Researcher: This site asks a binder to deal with several arginines, each with a charged tip and a greasy stem, alongside acidic side chains and exposed backbone. The target is an HTH domain-containing protein from Eubacteriales, possibly one domain of it, and the design is an 84-residue minibinder.

Target: MSAAERRKAVLAALCARRHDTYENLAQEFSVSTRTIQRDVEELMCSYPLKTVRGRYGGGVEVEEGFYLTRKTLTLKETELLRRLCAQLEKEDRKTIDGILSRFAPW

Starting design: SLLPEDTLLIIEDVKTKSGKTVRVYMVVYRRKKNGEIIYVANVYYIEDREYYGDIIGEFKDFEEALREAKRKFEELKREVRELQ

This is the structural model for those sequences.
Amino acid sequence: MSAAERRKAVLAALCARRHDTYENLAQEFSVSTRTIQRDVEELMCSYPLKTVRGRYGGGVEVEEGFYLTRKTLTLKETELLRRLCAQLEKEDRKTIDGILSRFAPW
Amino acid sequence: SLLPEDTLLIIEDVKTKSGKTVRVYMVVYRRKKNGEIIYVANVYYIEDREYYGDIIGEFKDFEEALREAKRKFEELKREVRELQ
Repeated sequence: MSAAERRKAVLAALCARRHDTYENLAQEFSVSTRTIQRDVEELMCSYPLKTVRGRYGGGVEVEEGFYLTRKTLTLKETELLRRLCAQLEKEDRKTIDGILSRFAPW
Repeated sequence: SLLPEDTLLIIEDVKTKSGKTVRVYMVVYRRKKNGEIIYVANVYYIEDREYYGDIIGEFKDFEEALREAKRKFEELKREVRELQ
């Protein structure tokens, strides 16, 4: 795994988990904590990450509300799709049900 | 919920005694360790850039990880409700 690939994976992990420690990330990617710290410093140039104190030698949190990609439909989008789904043909209903299954928050 | 690559994230806003809102997180994610699939569970909150919580453990069974994560999540929420 290249350093660039590792940094991308570190960012994805942080964004999914909202926080992680240097120690845990170092173990996950089989590198030193110093290497993870350097990765985070580089990522902080472009992404809203902040260091935090605490157990396991400290770590990194992601700014509230920041996500790499849209992960879920909003409540409004979900309600709209459910309402419209009832009006569709069977095959289109299956497609919408698949979207809801993958992306609806509830 | 849908998360990138096998991460389950549950968030709940909990009010302290003074009415301050604290965001509490439950995370269960899958990864490889020594060629095996494991599940890692963590429950935490962050206040003033300080981490409060613990990694509950590593599990080979998802349902066990989820059960322990939920138990600790409820415990941590109760602790937060007692904060000033």

How do they meet?

Modeller: All structures and binding effects here are evaluated computationally, not measured. The binder lays its strands across target residues A16 to H19, and a loop and the strand after it hydrogen-bond to target R53. Each variant is compared with the template, the best design so far.

Researcher: What happens with Y29→E and E50→D?

Modeller: The pair is predicted to impair binding severely. In strand 2, binder Y29 rests against target R17 and hydrogen-bonds to target N24, while binder E50 in strand 4 forms a salt bridge with target R53. Removing the ring and shortening the acid may undermine both patches, but the variant has no reliable pose to show it.

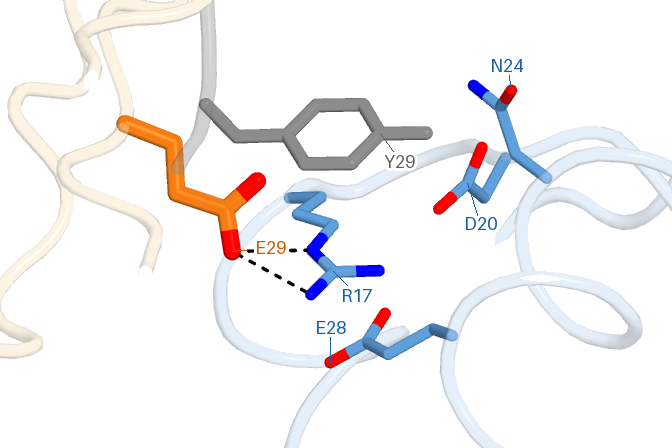
Y29→E near target R17, D20, N24 and E28, with the old side chain gray, the new one orange and target residues blue. The close-ups each come from a single predicted structure, whose polar contacts are dashed; only those that persist from model to model count as bonds in the text.

Researcher: And L2→M with G53→S, both in loops?

Modeller: They are predicted to be very harmful. Binder L2 has no lasting target contact, and binder G53 only grazes target R55. Glycine may permit a backbone shape that serine disfavors, though the variant's placement is uncertain and the contacts leave the result unexplained.

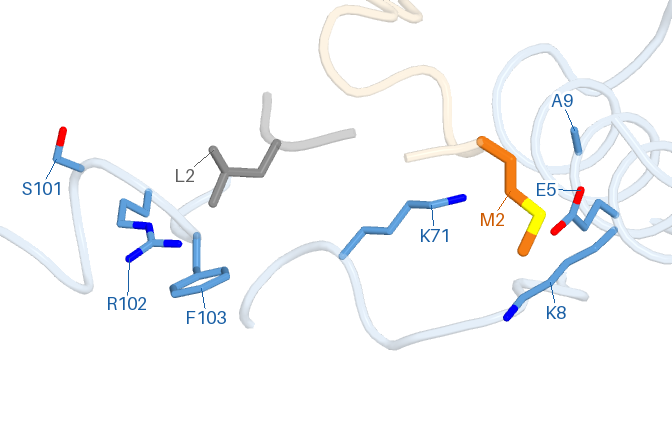
L2→M, laid onto the template's pose, near target K71, S101, R102 and F103.

Researcher: How about E50→L with G53→E?

Modeller: This variant is predicted to impair binding greatly. Leucine cannot keep the salt bridge to target R53, and glutamate puts bulk and charge into the loop beside target R55. No dependable pose emerges, and either change could be responsible.

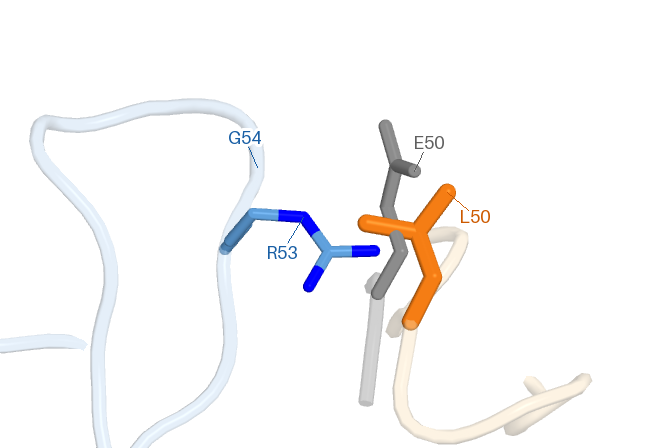
E50→L, laid onto the template's pose, beside target R53 and G54.

Researcher: What does R31→H do alone?

Modeller: It is predicted to be harmful. Binder R31, in strand 2, lies against target E28. The new contacts are unresolved, but a shorter, mostly neutral histidine plausibly suits that acidic neighbor less than a long, positive arginine.

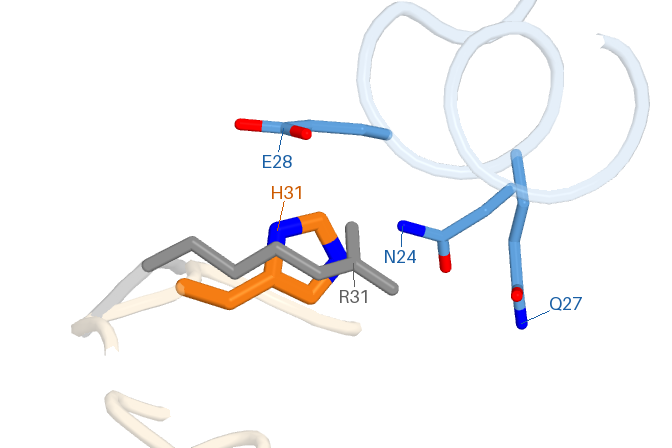
R31→H, overlaid on the template's pose, near target N24, Q27 and E28.

Researcher: What about L2→P, V27→L and D48→A together?

Modeller: Binding is predicted to be strongly impaired. Binder V27 in strand 2 touches target R17, and the backbone of binder D48, in a loop, hydrogen-bonds to target R53. Leucine might crowd the first contact, while alanine and proline might reshape their loops. Without a trustworthy pose, these remain guesses.

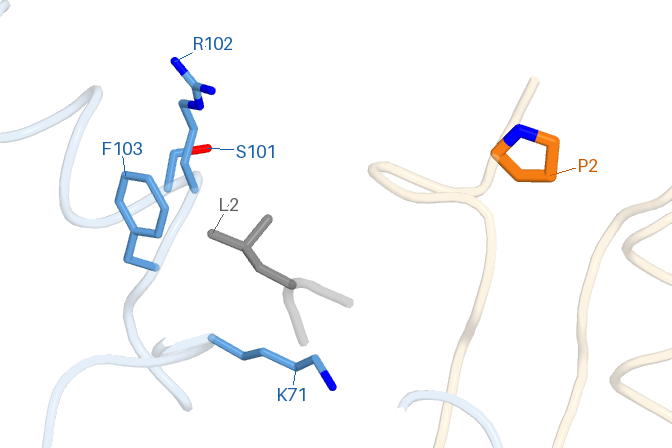
L2→P, overlaid on the template's pose, near target K71, S101, R102 and F103.

Researcher: How does R49→K fare?

Modeller: That change is predicted to impair binding. Binder loop residue R49 hydrogen-bonds to both the side chain and backbone of target T51, and pairs backbone to backbone with target R53. Lysine's position is uncertain. It keeps the charge, so arginine's reach or its broad array of hydrogen-bond donors may be what matters.

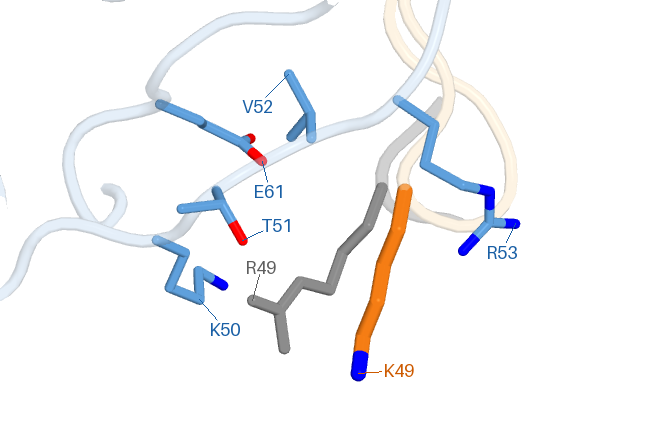
R49→K with target T51, V52, R53 and E61.

Researcher: And R31→Y with E50→I?

Modeller: Together they are predicted to be highly harmful, and no convincing pose remains. The template sets a positive side chain by target E28 and a negative one by target R53. Losing both charge matches is a plausible cause.

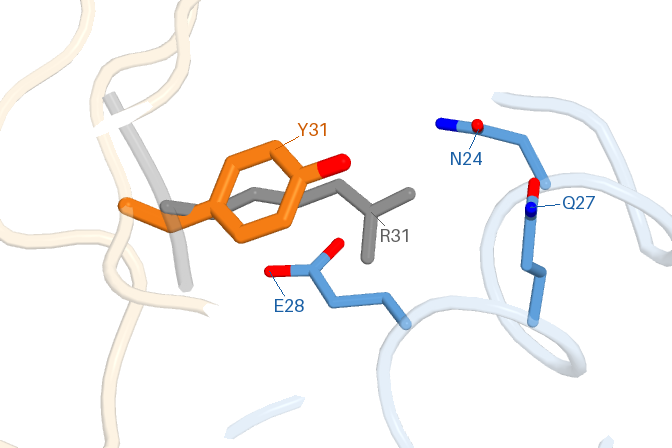
R31→Y, placed on the template's pose, near target N24, Q27 and E28.

Researcher: What is the effect of Y25→W?

Modeller: It is predicted to impair binding sharply. Binder Y25, in strand 2, sits against target R18. Aromatic rings often suit arginine, but the larger tryptophan may not fit here; the prediction does not settle where it goes.

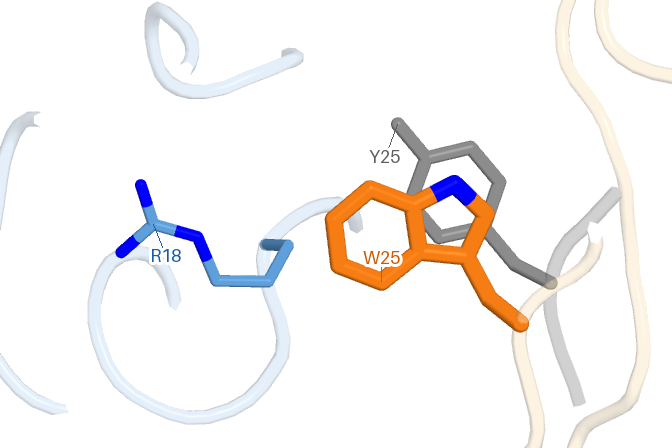
Y25→W beside target R18.

Researcher: Suppose V27→D accompanies R31→H?

Modeller: The combination is predicted to be very harmful, more so than R31→H alone, which implicates the aspartate. Although the new pose is unclear, binder V27 probably offers target R17 a nonpolar surface that an opposite charge cannot replace. Aspartate also favors strands much less than valine does.

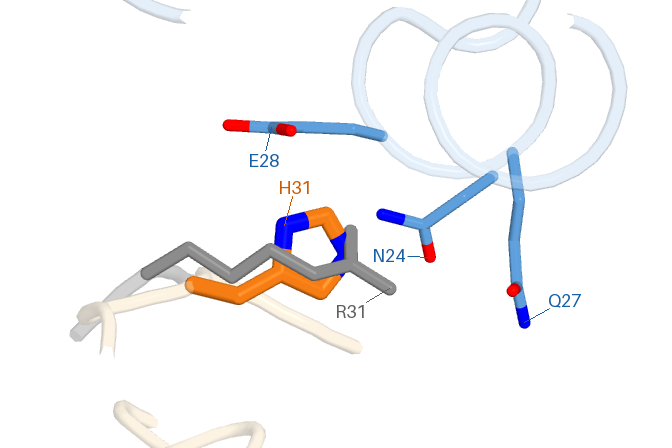
R31→H, placed on the template's pose, beside target N24, Q27 and E28.

Researcher: What comes of P4→D, L9→A and E50→R?

Modeller: These are predicted to impair binding, so the starting design is still the template. Binder P4, in a loop, skims target A16, and binder L9 in strand 1 leans on target R18. Alanine offers less packing surface, and the new arginine could repel target R53, but the variant cannot be placed with confidence.

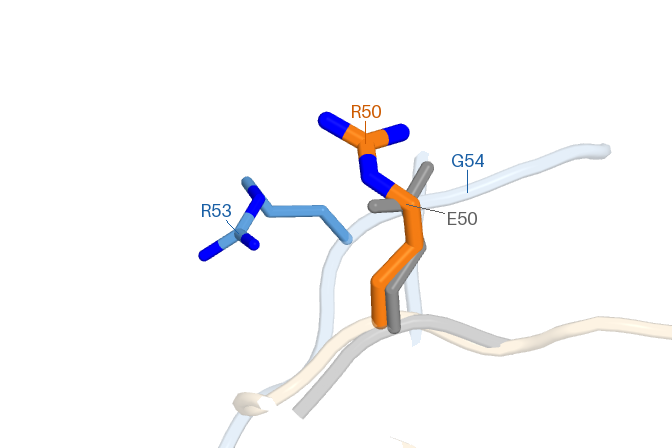
E50→R beside target R53 and G54.

Researcher: And P4→A, E5→N and Y52→W?

Modeller: This set is predicted to improve binding, and all three changes enter the template. Binder N5 reaches target T72, whereas E5 had no regular partner. Binder A4 gives up proline's faint contact, and binder position 52, in strand 4, makes no lasting contact with either ring. The pose shifts, bringing binder Y51 and I55 against target Y56. That packing may explain the gain, but no single change can be credited.

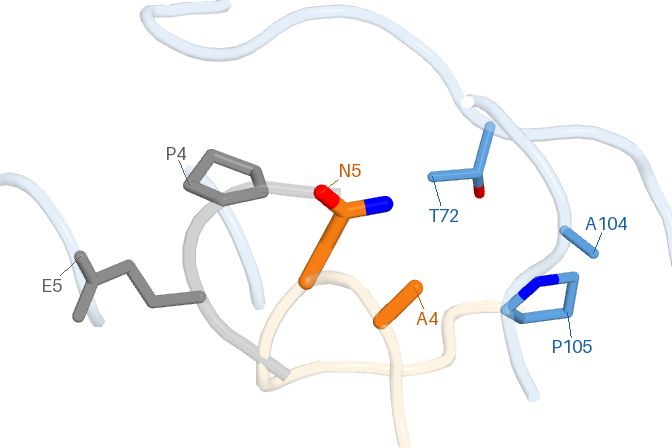
E5→N and P4→A, with the old binder laid onto the new pose, near target T72, A104 and P105.

Researcher: What does D54→E do in strand 5?

Modeller: It is predicted to be helpful and is carried forward. Binder D54 forms a salt bridge with target R55, while E54 only brushes target R55 and Y56. However, the backbone of neighboring binder I55 gains a hydrogen bond to target Y56, which may outweigh the lost, probably solvent-exposed, charge pair.

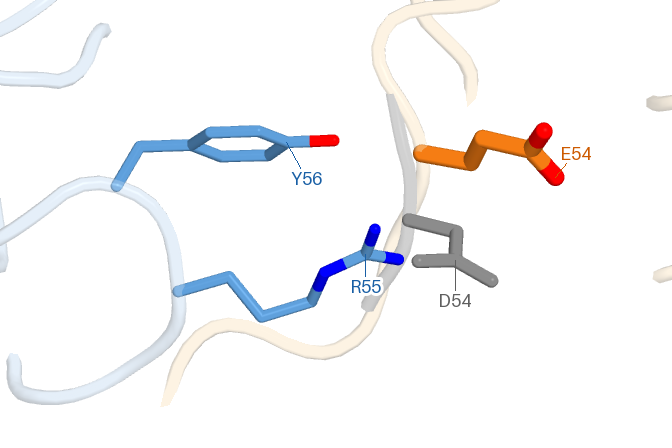
D54→E beside target R55 and Y56.

Researcher: How about T7→I with Y25→I?

Modeller: They are predicted to impair binding heavily. In this template, binder T7 in strand 1 contacts target A16 and R17, and binder Y25 still meets target R18. The variant has no reliable pose. Given the tryptophan result, tyrosine's particular shape may matter, though losing threonine's small polar side chain could contribute.

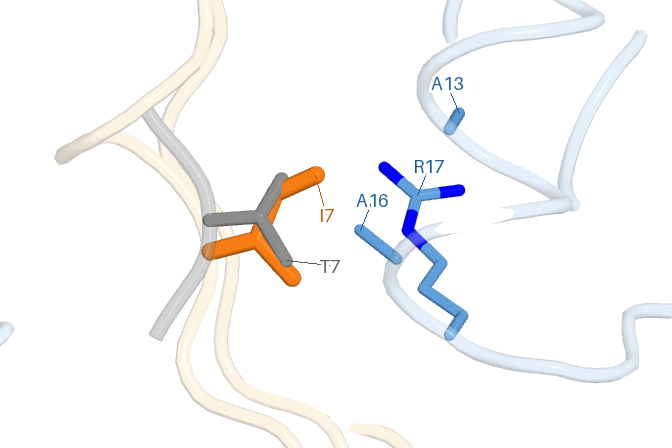
T7→I near target A13, A16 and R17.

Researcher: And L9→Y with L66→I?

Modeller: That pair is predicted to be severely harmful. Binder L9 packs against target R18, whereas binder L66, in the helix, makes no consistent target contact. Tyrosine may be too bulky, or isoleucine may disturb the binder's fold; the new arrangement is too uncertain to tell.

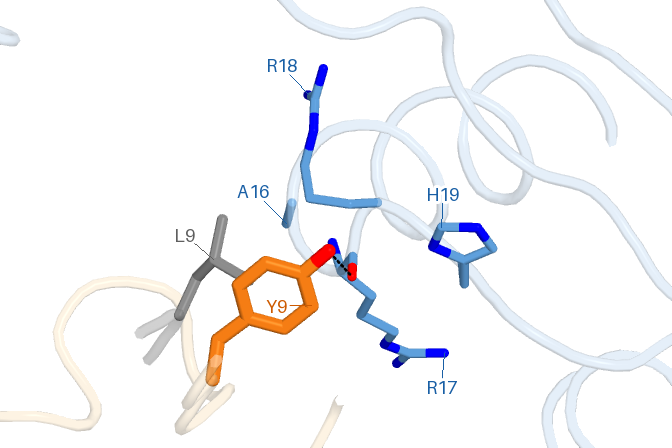
L9→Y among target A16, R17, R18 and H19.

Researcher: What happens with Y51→S and R81→E?

Modeller: Binding is predicted to improve, and both changes join the template. Binder Y51, in strand 4, lies against target H19, R55 and Y56. Serine gives up the last of those contacts but hydrogen-bonds to target H19, keeps the backbone pairing with target R53 and extends it to target R55.

Target R55 also gains hydrogen bonds from binder N42 and the backbone of binder V43, plus packing from binder Y44, while losing its bond to the backbone of binder G53. The smaller side chain seems to let this arginine settle against the sheet. Binder position 81, in the helix, has no stable target contact before or after, though its effect is not isolated.

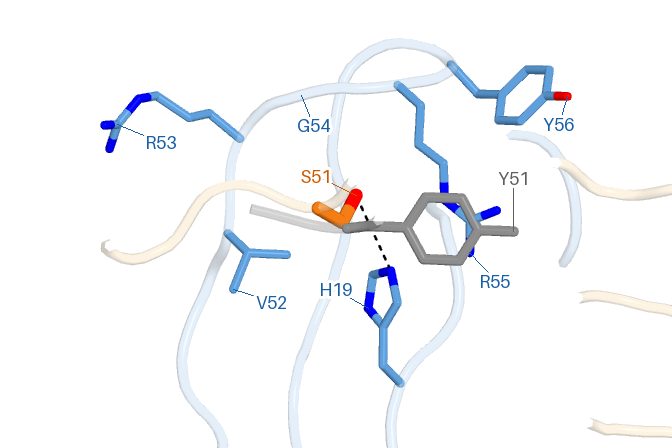
Y51→S with target H19, R53, R55 and Y56.

Researcher: What about R23→Y and I46→Q?

Modeller: These are predicted to be very harmful. Binder R23 in strand 2 makes a salt bridge with target E64, and binder I46 in strand 3 nestles among target H19, V52 and E61. The variant lacks a credible pose, perhaps because it both removes a charge pair and makes a packing residue polar.

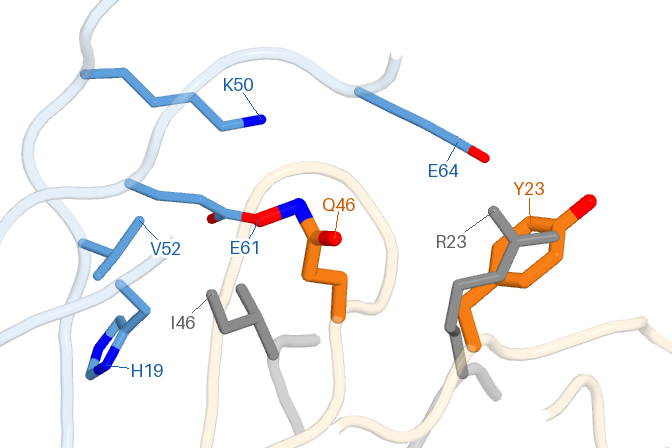
I46→Q and R23→Y near target H19, V52, E61 and E64.

Researcher: How do N5→Y, R49→G and S51→Y fare?

Modeller: They are predicted to impair binding. Binder Y5 rests on target T72, replacing faint contacts with the target's C-terminal end. Binder G49 keeps the backbone pairing with target R53 but loses the bonds to target T51. With tyrosine back at binder position 51, the serine's bond to target H19 disappears, as do the bonds from binder N42 and V43 to target R55 and from binder Y44 to the backbone of target H19. Binder G53 regains its bond to target R55. This reversal supports a role for serine, although the glycine may share the blame.

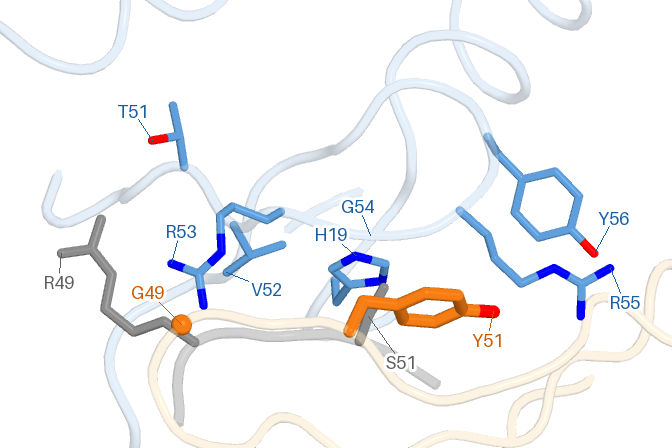
S51→Y and R49→G with target H19, T51, R53, R55 and Y56.

Researcher: And L3→S with E58→P, both in loops?

Modeller: The two are predicted to be helpful and are kept. Binder position 3 has no persistent target contact either way. Proline loses the hydrogen bond from binder E58 to target Q27, while binder N42 gains one to the backbone of target H19. Proline might stiffen its loop, but the contacts do not clearly explain the gain.

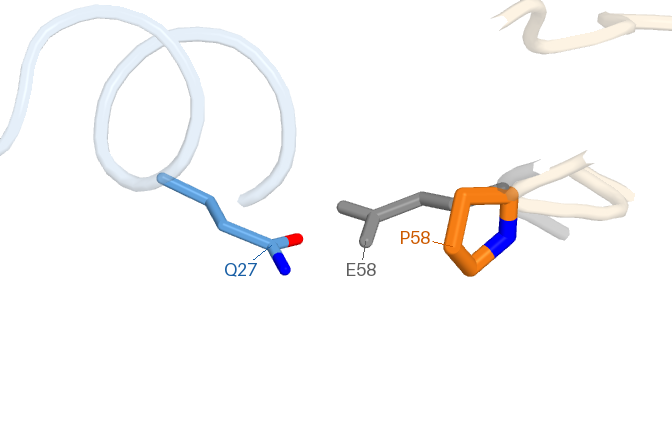
E58→P near target Q27.

Researcher: Which design comes out best overall?

Modeller: The one carrying L3→S, P4→A, E5→N, Y51→S, Y52→W, D54→E, E58→P and R81→E. Together these are predicted to improve binding greatly over the start, with a confidently modelled interface.

Final design: SLSANDTLLIIEDVKTKSGKTVRVYMVVYRRKKNGEIIYVANVYYIEDRESWGEIIGPFKDFEEALREAKRKFEELKREVEELQ

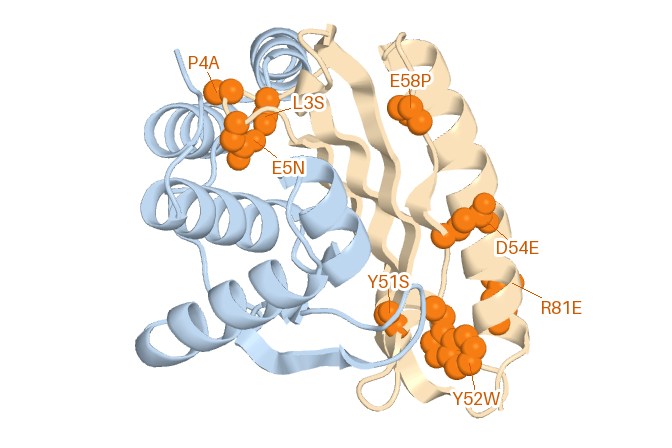
The whole final complex, with the target pale blue, the binder pale orange and side chains that differ from the start as orange spheres.

Researcher: So what does this target want from a binder?

Modeller: The predictions favor a closely fitted, uncharged surface against target A16, R17 and R18: small T7, aliphatic L9 and V27, and aromatic Y25 and Y29 on the binder. Around target H19, they favor binder I46 for nonpolar packing and binder Y44 and N42 for hydrogen bonds to the target's backbone. Complementary charges flank these contacts, with binder R23, R31 and E50 facing target E64, E28 and R53, respectively.

They also favor backbone hydrogen bonds from binder positions 48, 49 and 51 to target R53, with arginine at 49 reaching target T51. A small polar serine at binder position 51 appears to leave room for target R55, while nonpolar binder I55 meets target N24 and Y56.

Single changes argue against tryptophan at binder position 25, histidine at 31 and lysine at 49. Combined changes suggest, less directly, avoiding charged or polar replacements for the packing residues, resizing binder L9, or replacing binder E50 or G53. A salt bridge is not always worth keeping, since at target R55 the predictions favor a surround of hydrogen bonds and packing.